Substitutions in a minibinder against a phage tail assembly chaperone

The target is the phage tail assembly chaperone protein (E, or 41 or 14) from Faunimonas pinastri, or possibly one domain of it.

Target sequence: MPENDTAVTAEAVGDGKLRVKLKRPVEGPNGEIAELVFREPTGADIQRHGNPVNLDLINGDPKISYEAKAMTAMLSALANVPPFVIGRITASDWNTCALAISGFFLPDMRS

Starting binder sequence: MSVLEKLKEAYEESKKKSPDNFWEIMLELLELVQEVDDDDDDEADKIFQSFQINFVIRKLKQQ

This is the structural model for those sequences.
């Protein structure tokens, strides 16, 4: 039975993971992928792939930005999918995934 | 009310909520970001980033 259409694009699931529904599913190595489930990153993930989120607090005008190569590698690692899967999702779905996991890389965002 | 206006209101309301609720609030805002018109994508992204910055600054001030 296919899941009902979900109104929720991204949701927290147990054990600190995030599930993100893809608006346009892609073909993965074991069939179609319609969602990605991201585990919580570790320091090793950052060491290996770089920190995908930059937070600049130097001036009185703080800014946040994302490094796309590091983010793509991080999405691949956290969802446990090959990089070609991340390369095939639409830019809109990539942005959704990036926004969703960016919270893991901000200070003290875990409860 | 437009989706962008709903997003702006949700962001303003988020400033009144505890920074410990960041995750739940973030996911609610992300749903609205996904629903804005294409013409509003850029502004919606900026609002979402402002939300993230607001919570980081508030967490740092709690120390």
């Amino acid at each position: 039975m296919p899941e009902n259409d979900t109104a929720v694009t991204a949701e927290a699931v147990g054990d600190g993971k995030l599930r993100v529904k893809l608006k346009r599913p892609v073909e993965g190595p074991n069939g179609e992928i319609a969602e990605l489930v991201f585990r919580e990153p570790t320091g090793a993930d950052i060491q290996r792939h770089g920190n995908p989120v930059n937070l600049d607090l130097i001036n009185g005008d703080p800014k946040i930005s994302y490094e796309a190569k590091a983010m793509t590698a991080m999405l691949s690692a956290l969802a446990n999918v090959p990089p070609f899967v991340i390369g095939r999702i639409t830019a809109s779905d990539w942005n959704t995934c990036a926004l969703a996991i960016s919270g893991f890389f901000l200070p003290d965002m875990r409860s | 009310m437009s989706v962008l206006e709903k997003l702006k209101e949700a962001y303003e309301e988020s400033k009144k909520k505890s920074p410990d609720n960041f995750w739940e609030i973030m996911l609610e805002l992300l749903e609205l970001v996904q629903e804005v018109d294409d013409d509003d994508d850029d502004e919606a992204d900026k609002i979402f980033q402002s939300f993230q910055i607001n919570f980081v600054i508030r967490k740092l001030k709690q120390q």

All structures and binding outcomes here are computed predictions, not measurements.

1. Binder Asp41, in helix 3, has no steady contact with the target and is changed to Met. The substitution is predicted to enhance affinity and becomes the running best. Met41 only grazes target Ser92, while binder Phe22 gains packing against target Leu106. Removing a charge from the acidic start of this helix may help, though such light contact explains little.

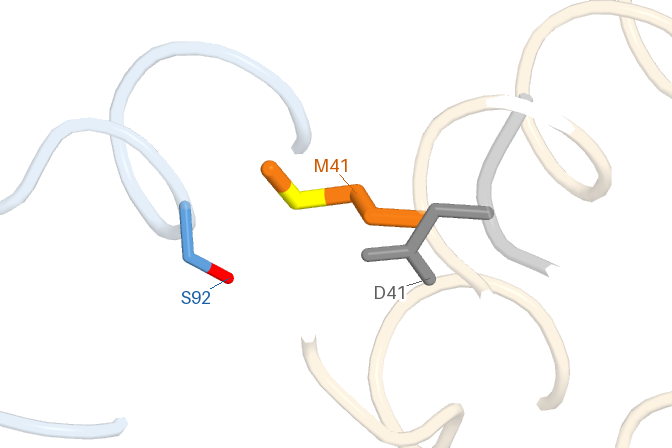
Asp41 to Met near target Ser92, with the old side chain gray, the new one orange and target residues blue, as in all close-ups. In every panel, a dashed line is a polar contact in that particular model; some don't hold up in repeat predictions, and the text doesn't count them.

2. Binder Gln49, in helix 3, packs against target Ile64 and is changed to Val. Grafting this onto the running best greatly loosens its predicted grip, so it is discarded. The variant cannot be placed reliably on the target. Valine may be too short to reach Ile64, and its branching suits a helix poorly.

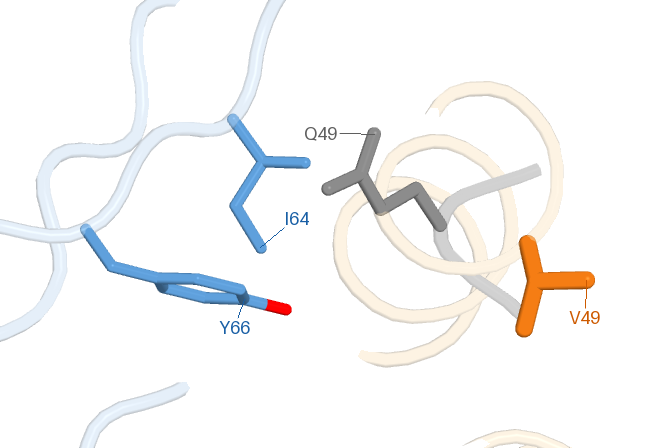
Gln49 to Val, overlaid on the earlier design's pose, with target Ile64 and Tyr66.

3. Binder Leu30, in helix 2, rests on target Thr96, Leu99 and Ala100 and is changed to Tyr. With this substitution, the binder is expected to bind far worse, and leucine stays. No dependable binding arrangement emerges, probably because this largely nonpolar helical surface has no room for a bulky ring and its hydroxyl.

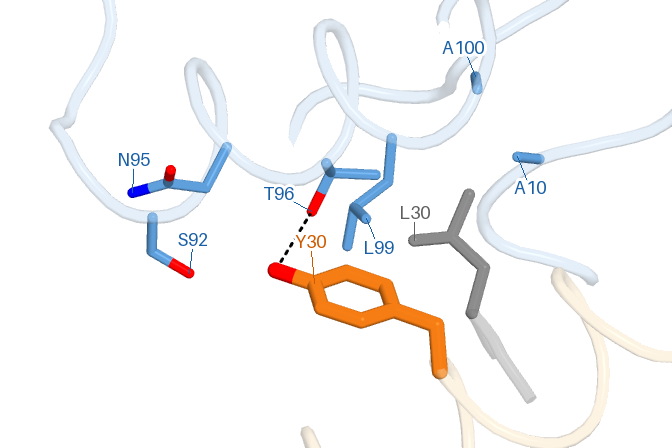
Leu30 to Tyr, with target residues including Thr96, Leu99 and Ala100.

4. Binder Asn21, in the loop before helix 2, makes no lasting target contact and is changed to Asp. The variant shows better predicted binding and becomes the running best. Asp21 does not engage the target either, so contacts do not explain the gain. A negative charge here may stabilize the helix's amino-terminal end.

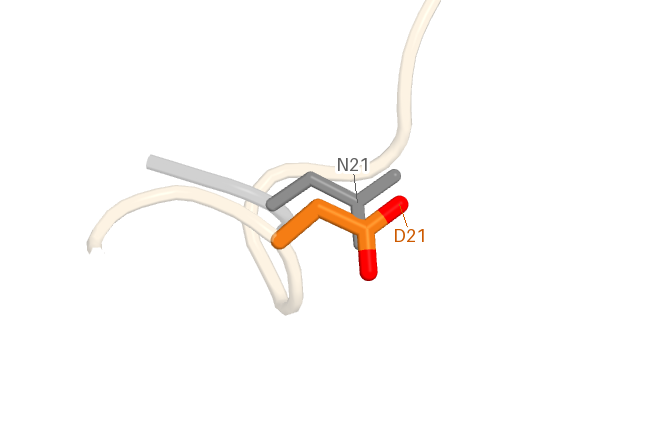
Asn21 to Asp, with no target residue close enough to be drawn.

5. This trial combines binder Trp23 to Ala, Met41 to Asn and Gln52 to Val. Trp23, in helix 2, covers target Leu18, Gly103 and Phe104, and Met41 brushes target Ser92 and Asn95. Gln52, in helix 3, packs on target Ile64 and Leu106 and hydrogen-bonds to Tyr66 and Ser102. The set is predicted to reduce affinity sharply and is dropped. Its position on the target is uncertain. Losing the large ring and the hydrogen-bonding amide could both matter, but their effects cannot be separated.

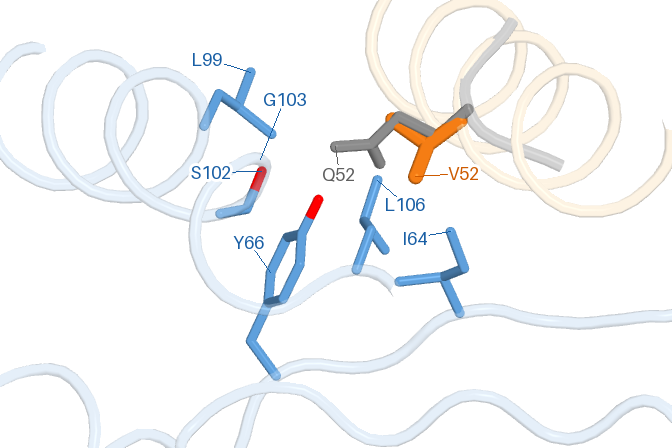
Gln52 to Val, overlaid on the earlier design's pose, with target residues including Ile64, Tyr66, Ser102 and Leu106.

6. Binder Glu31, in helix 2, lies against target Thr9 and is changed to Thr. Introducing threonine loosens the modelled grip, so glutamate stays. Thr31 only skims target Val8, Thr9 and Ala10. Branching close to the backbone may unsettle the helix or sit awkwardly beside this target loop.

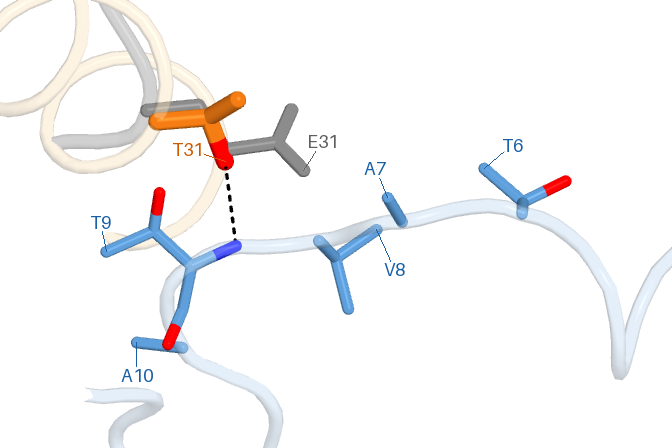
Glu31 to Thr beside the target stretch from Thr6 to Ala10.

7. Binder Leu27 becomes Ile, Val56 becomes Ala and Lys59 becomes Arg. Leu27, in helix 2, packs on target Ala10, Glu11 and Ala12. In helix 3, Val56 meets target Leu55, Leu106 and Pro107, and Lys59 meets Asp108. If all three are made, the binder is predicted to bind far worse, and none is kept. Ile27 retains its contacts and adds target Leu18, and Arg59 forms a salt bridge and a hydrogen bond with Asp108. Ala56, however, merely brushes target Pro107 and Met109, and hydrogen bonds from binder Asp45 and Gln52 to target Asn95 and Tyr66, respectively, disappear. Lost nonpolar packing at position 56 is a plausible cause, though it is not tested alone.

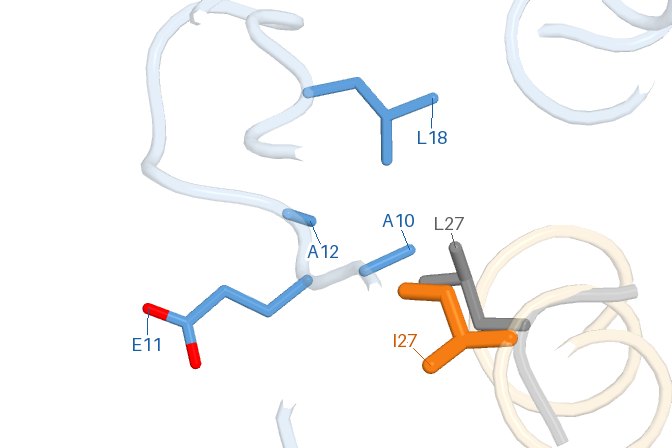
Leu27 to Ile, with target Ala10, Glu11, Ala12 and Leu18.

8. Binder Leu60, late in helix 3, grazes target Leu57 and is changed to Glu. The variant shows essentially unchanged predicted binding and is not adopted. Glu60 makes the same faint contact, suggesting a position exposed enough to accept a charge.

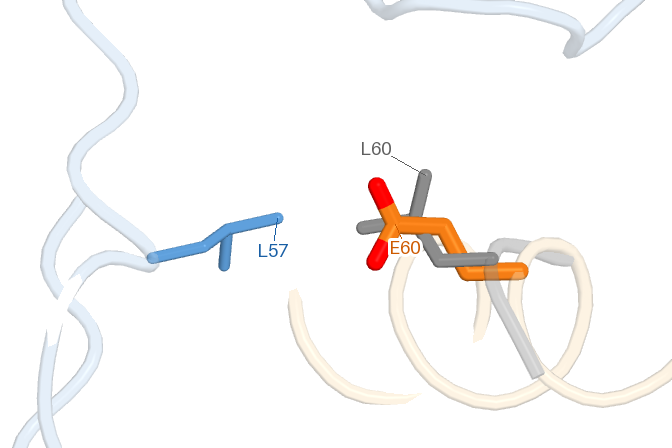
Leu60 to Glu near target Leu57.

9. Binder Phe22 becomes Lys, Gln52 becomes Tyr and Val56 becomes Lys. Phe22, opening helix 2, packs on target Gly103, Leu106 and Met109. Gln52 hydrogen-bonds to target Tyr66 and Ser102, and Val56 covers target Leu55, Leu106 and Pro107. The combination is computed to be strongly affinity-reducing and is rejected. No reliable complex is obtained. Two charges on a hydrophobic patch are probably costly, and the tyrosine may add crowding.

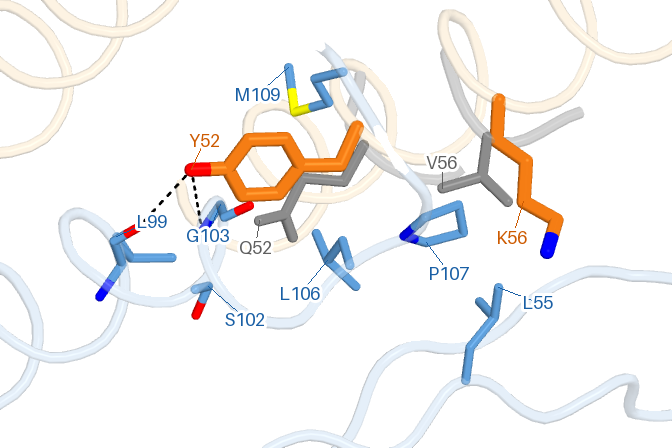
Gln52 to Tyr and Val56 to Lys, with target residues including Leu55, Ser102, Leu106 and Pro107.

10. Binder Glu31, which packs on target Thr9, is now changed to Ser. Placing serine on the running best leaves its predicted grip about the same, and the change is not carried forward. Ser31 lightly touches target Thr9 and Ala10, and binder Val56 loses contact with target Leu55. Since serine is tolerated, threonine's penalty more likely reflects its branching than the loss of glutamate's length or charge.

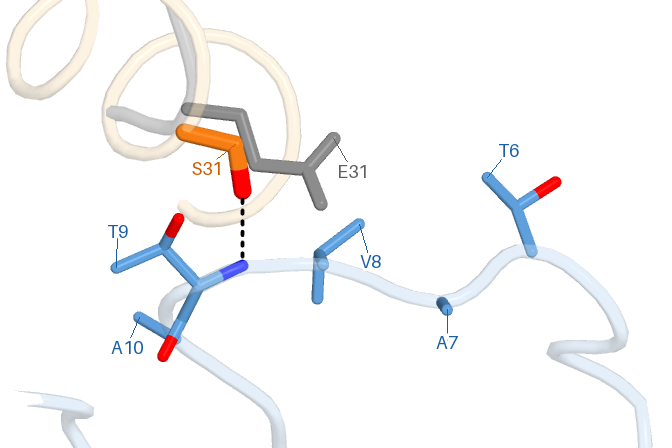
Glu31 to Ser, with target residues including Thr9 and Ala10.

11. Binder Gln34 becomes Glu and Asp45 becomes Val. Gln34, in helix 2, packs on target Thr9, Lys23 and Thr96, with hydrogen bonds that include Thr9 and the Lys21 backbone. Asp45, in helix 3, hydrogen-bonds to target Asn95. With both substitutions, the binder is expected to bind far better, and this becomes the running best. Glu34 keeps the Thr9 bond and bonds to the backbone of target Ala10, while Val45 packs on target Asn95 and Leu99. Binder Val33 also reaches Leu99, and the binder's Val36 backbone bonds to Lys23, although Phe22, Met26 and Leu27 each lose a contact. A carboxylate is a good acceptor for backbone NH groups, and valine suits a leucine neighbor, so either substitution or both may be responsible.

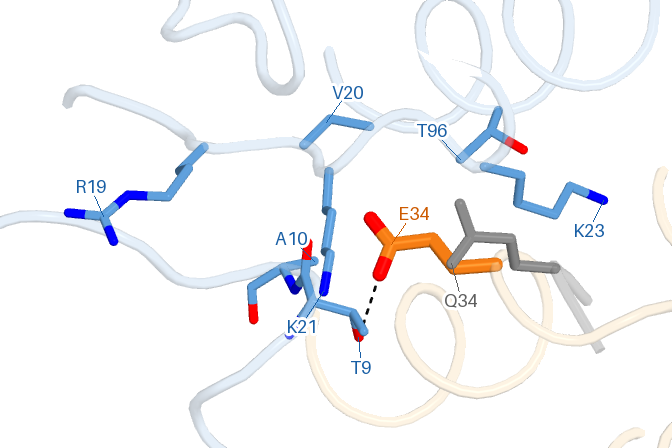
Gln34 to Glu, with target residues including Thr9, Ala10, Lys21, Lys23 and Thr96.

12. Binder Met26 becomes Ser, and Asp39 and Lys61 both become Ala. Met26, in helix 2, just reaches target Ala100, while the other two, in helix 3, have no steady target contact. The variant shows better modelled binding and becomes the running best. None of the new residues holds a target contact, and binder Val33 loses its packing on target Leu99, so contacts do not account for the gain. The alanines may stabilize their helix.

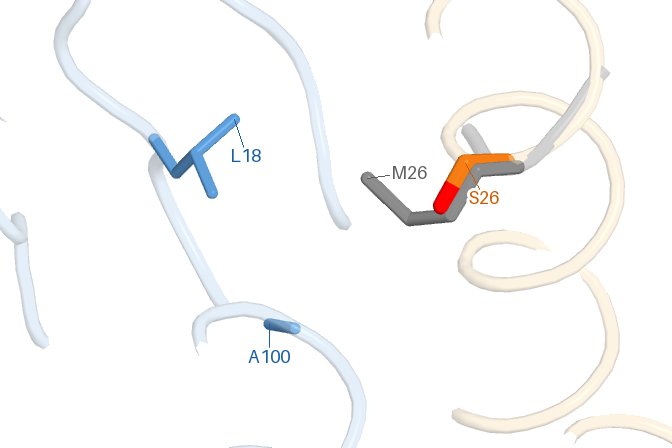
Met26 to Ser, with target Leu18 and Ala100.

13. Binder Phe48 becomes Tyr, Lys59 becomes Ser and Gln63 becomes Trp. Phe48, in helix 3, packs on target Leu99, Lys59 now lies on target Met109, and the terminal Gln63 grazes target Asp108. The set is predicted to lower affinity greatly and is discarded. Tyr48 still meets Leu99, Ser59 only skims target Met109 and Arg110, and Trp63 finds no steady partner. A hydroxyl in nonpolar surroundings or the shortened side chain at 59 could be to blame.

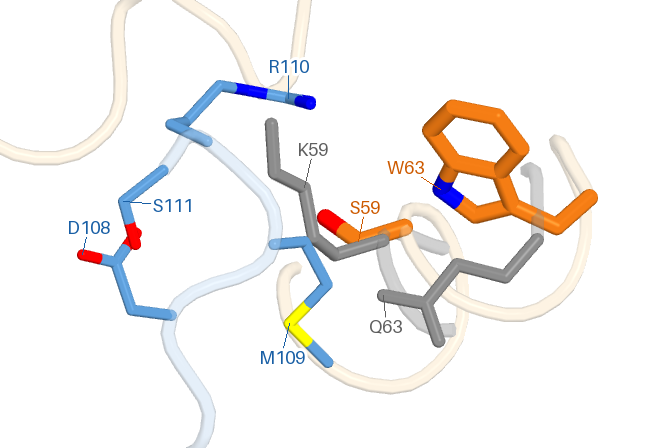
Lys59 to Ser and Gln63 to Trp, with target Asp108, Met109, Arg110 and Ser111.

14. Binder Glu34 is changed to Met. In the running best it packs on target Thr9, Ala10, Val20 and Lys21 and hydrogen-bonds to the backbones of Ala10 and Lys21. Grafting in methionine weakens the predicted grip, so glutamate stays. Met34 packs on target Thr9 and Thr96 but makes neither bond, and neighboring contacts shift. This suggests that the site values hydrogen bonding over nonpolar bulk.

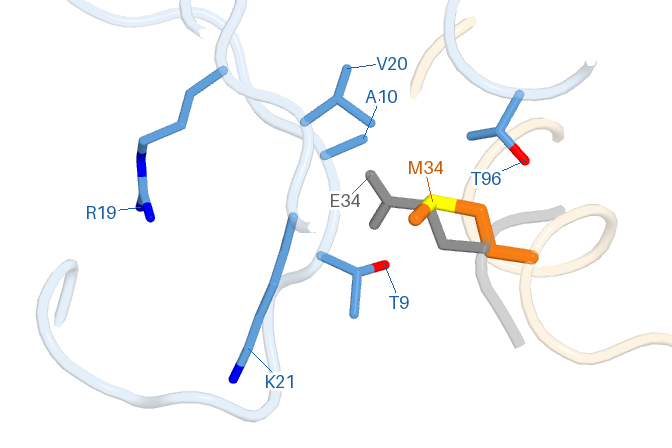
Glu34 to Met, with target residues including Thr9, Ala10, Val20, Lys21 and Thr96.

15. Binder Phe22 becomes Val and Gln49 becomes Tyr. Phe22 covers target Gly103 and Met109, while Gln49 packs on target Ile64 and hydrogen-bonds to Tyr66. If both are made, the binder is predicted to bind far worse, and the pair is dropped. The variant has no well-defined placement. Valine probably covers less surface than the ring, and position 49 may need glutamine's slim shape and amide, which would also fit trial 2.

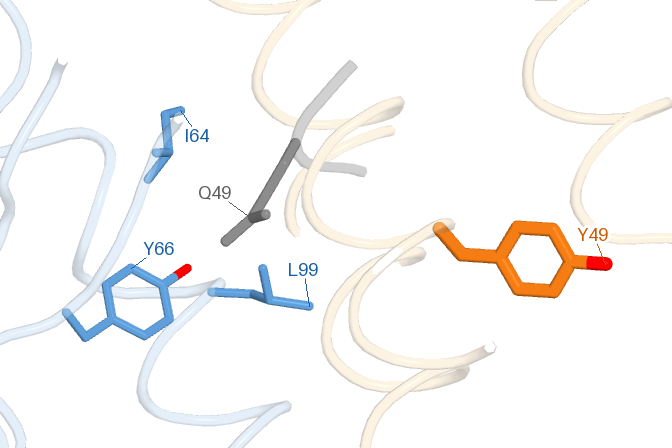
Gln49 to Tyr, overlaid on the earlier design's pose, with target Ile64, Tyr66 and Leu99.

16. Binder Asp37 becomes Ala, Ile53 becomes Leu and Lys59 becomes Arg. Asp37, in the loop between helices 2 and 3, brushes target Lys23. Ile53, in helix 3, packs on target Pro62, Lys63 and Ile64, and Lys59 on target Met109. The variant shows poorer predicted binding and is not kept. Leu53 and Arg59 retain those partners, and Ala37 grazes target Ser92. Binder Glu31 gains hydrogen bonds to target Thr9, but those from binder Glu34 and Val36 to target Lys21 and Lys23 are lost. Removing an acid near Lys23 may disturb this region, though no substitution is isolated.

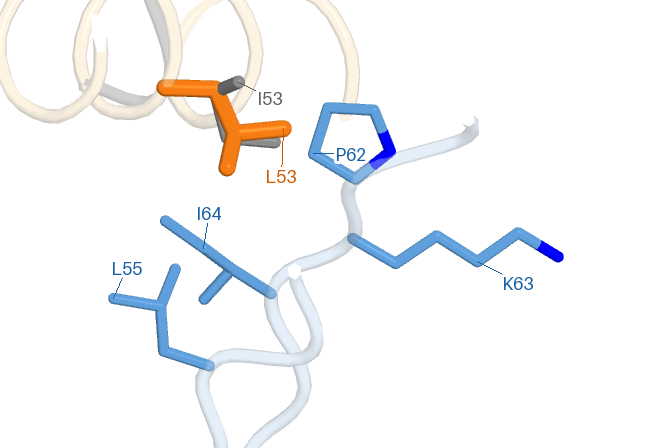
Ile53 to Leu, with target Leu55, Pro62, Lys63 and Ile64.

The best design overall comes from trial 12 and is predicted to bind far better than the start, with a confidently modelled interface. It carries Asn21 to Asp, Met26 to Ser, Gln34 to Glu, Asp39 to Ala, Asp41 to Met, Asp45 to Val and Lys61 to Ala.

Final binder sequence: MSVLEKLKEAYEESKKKSPDDFWEISLELLELVEEVDDADMDEAVKIFQSFQINFVIRKLAQQ

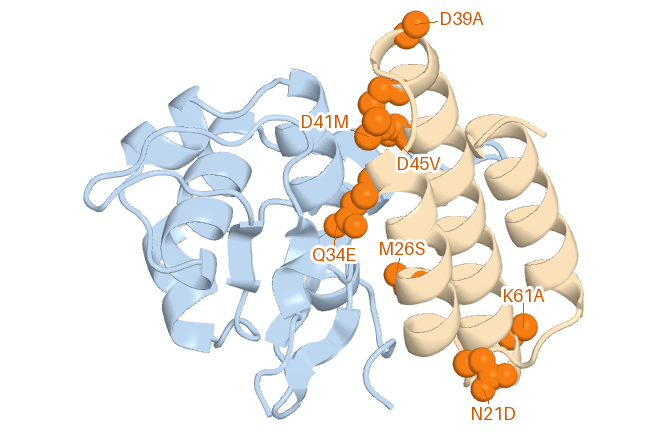
The final complex, with the target pale blue, the binder pale orange and side chains that differ from the start as orange spheres.

Against this target, the predictions favor a nonpolar face across binder helices 2 and 3. Aromatic Phe22 and Trp23 cover target Gly103, Phe104 and Met109. Leu30, Val45 and Phe48 gather around target Leu99, with Met41 beside Ser92, Asn95 and Thr96. Ile53 lies on target Pro62 to Ile64, and Val56 on Leu106, Pro107 and Met109. Of these, only positions 30 and 41 were varied alone, so support for the rest is less direct.

The favored polar residues have specific partners: binder Glu34 bonds to the backbones of target Ala10 and Lys21, Asp38 pairs with target Lys23, and Gln49 and Gln52 bond to target Tyr66 and Ser102, respectively. Position 60 tolerates glutamate and position 31 serine. The predictions argue against tyrosine at 30, threonine at 31, methionine at 34 and valine at 49 and, more tentatively, against shrinking or charging the hydrophobic residues at 22, 23 and 56.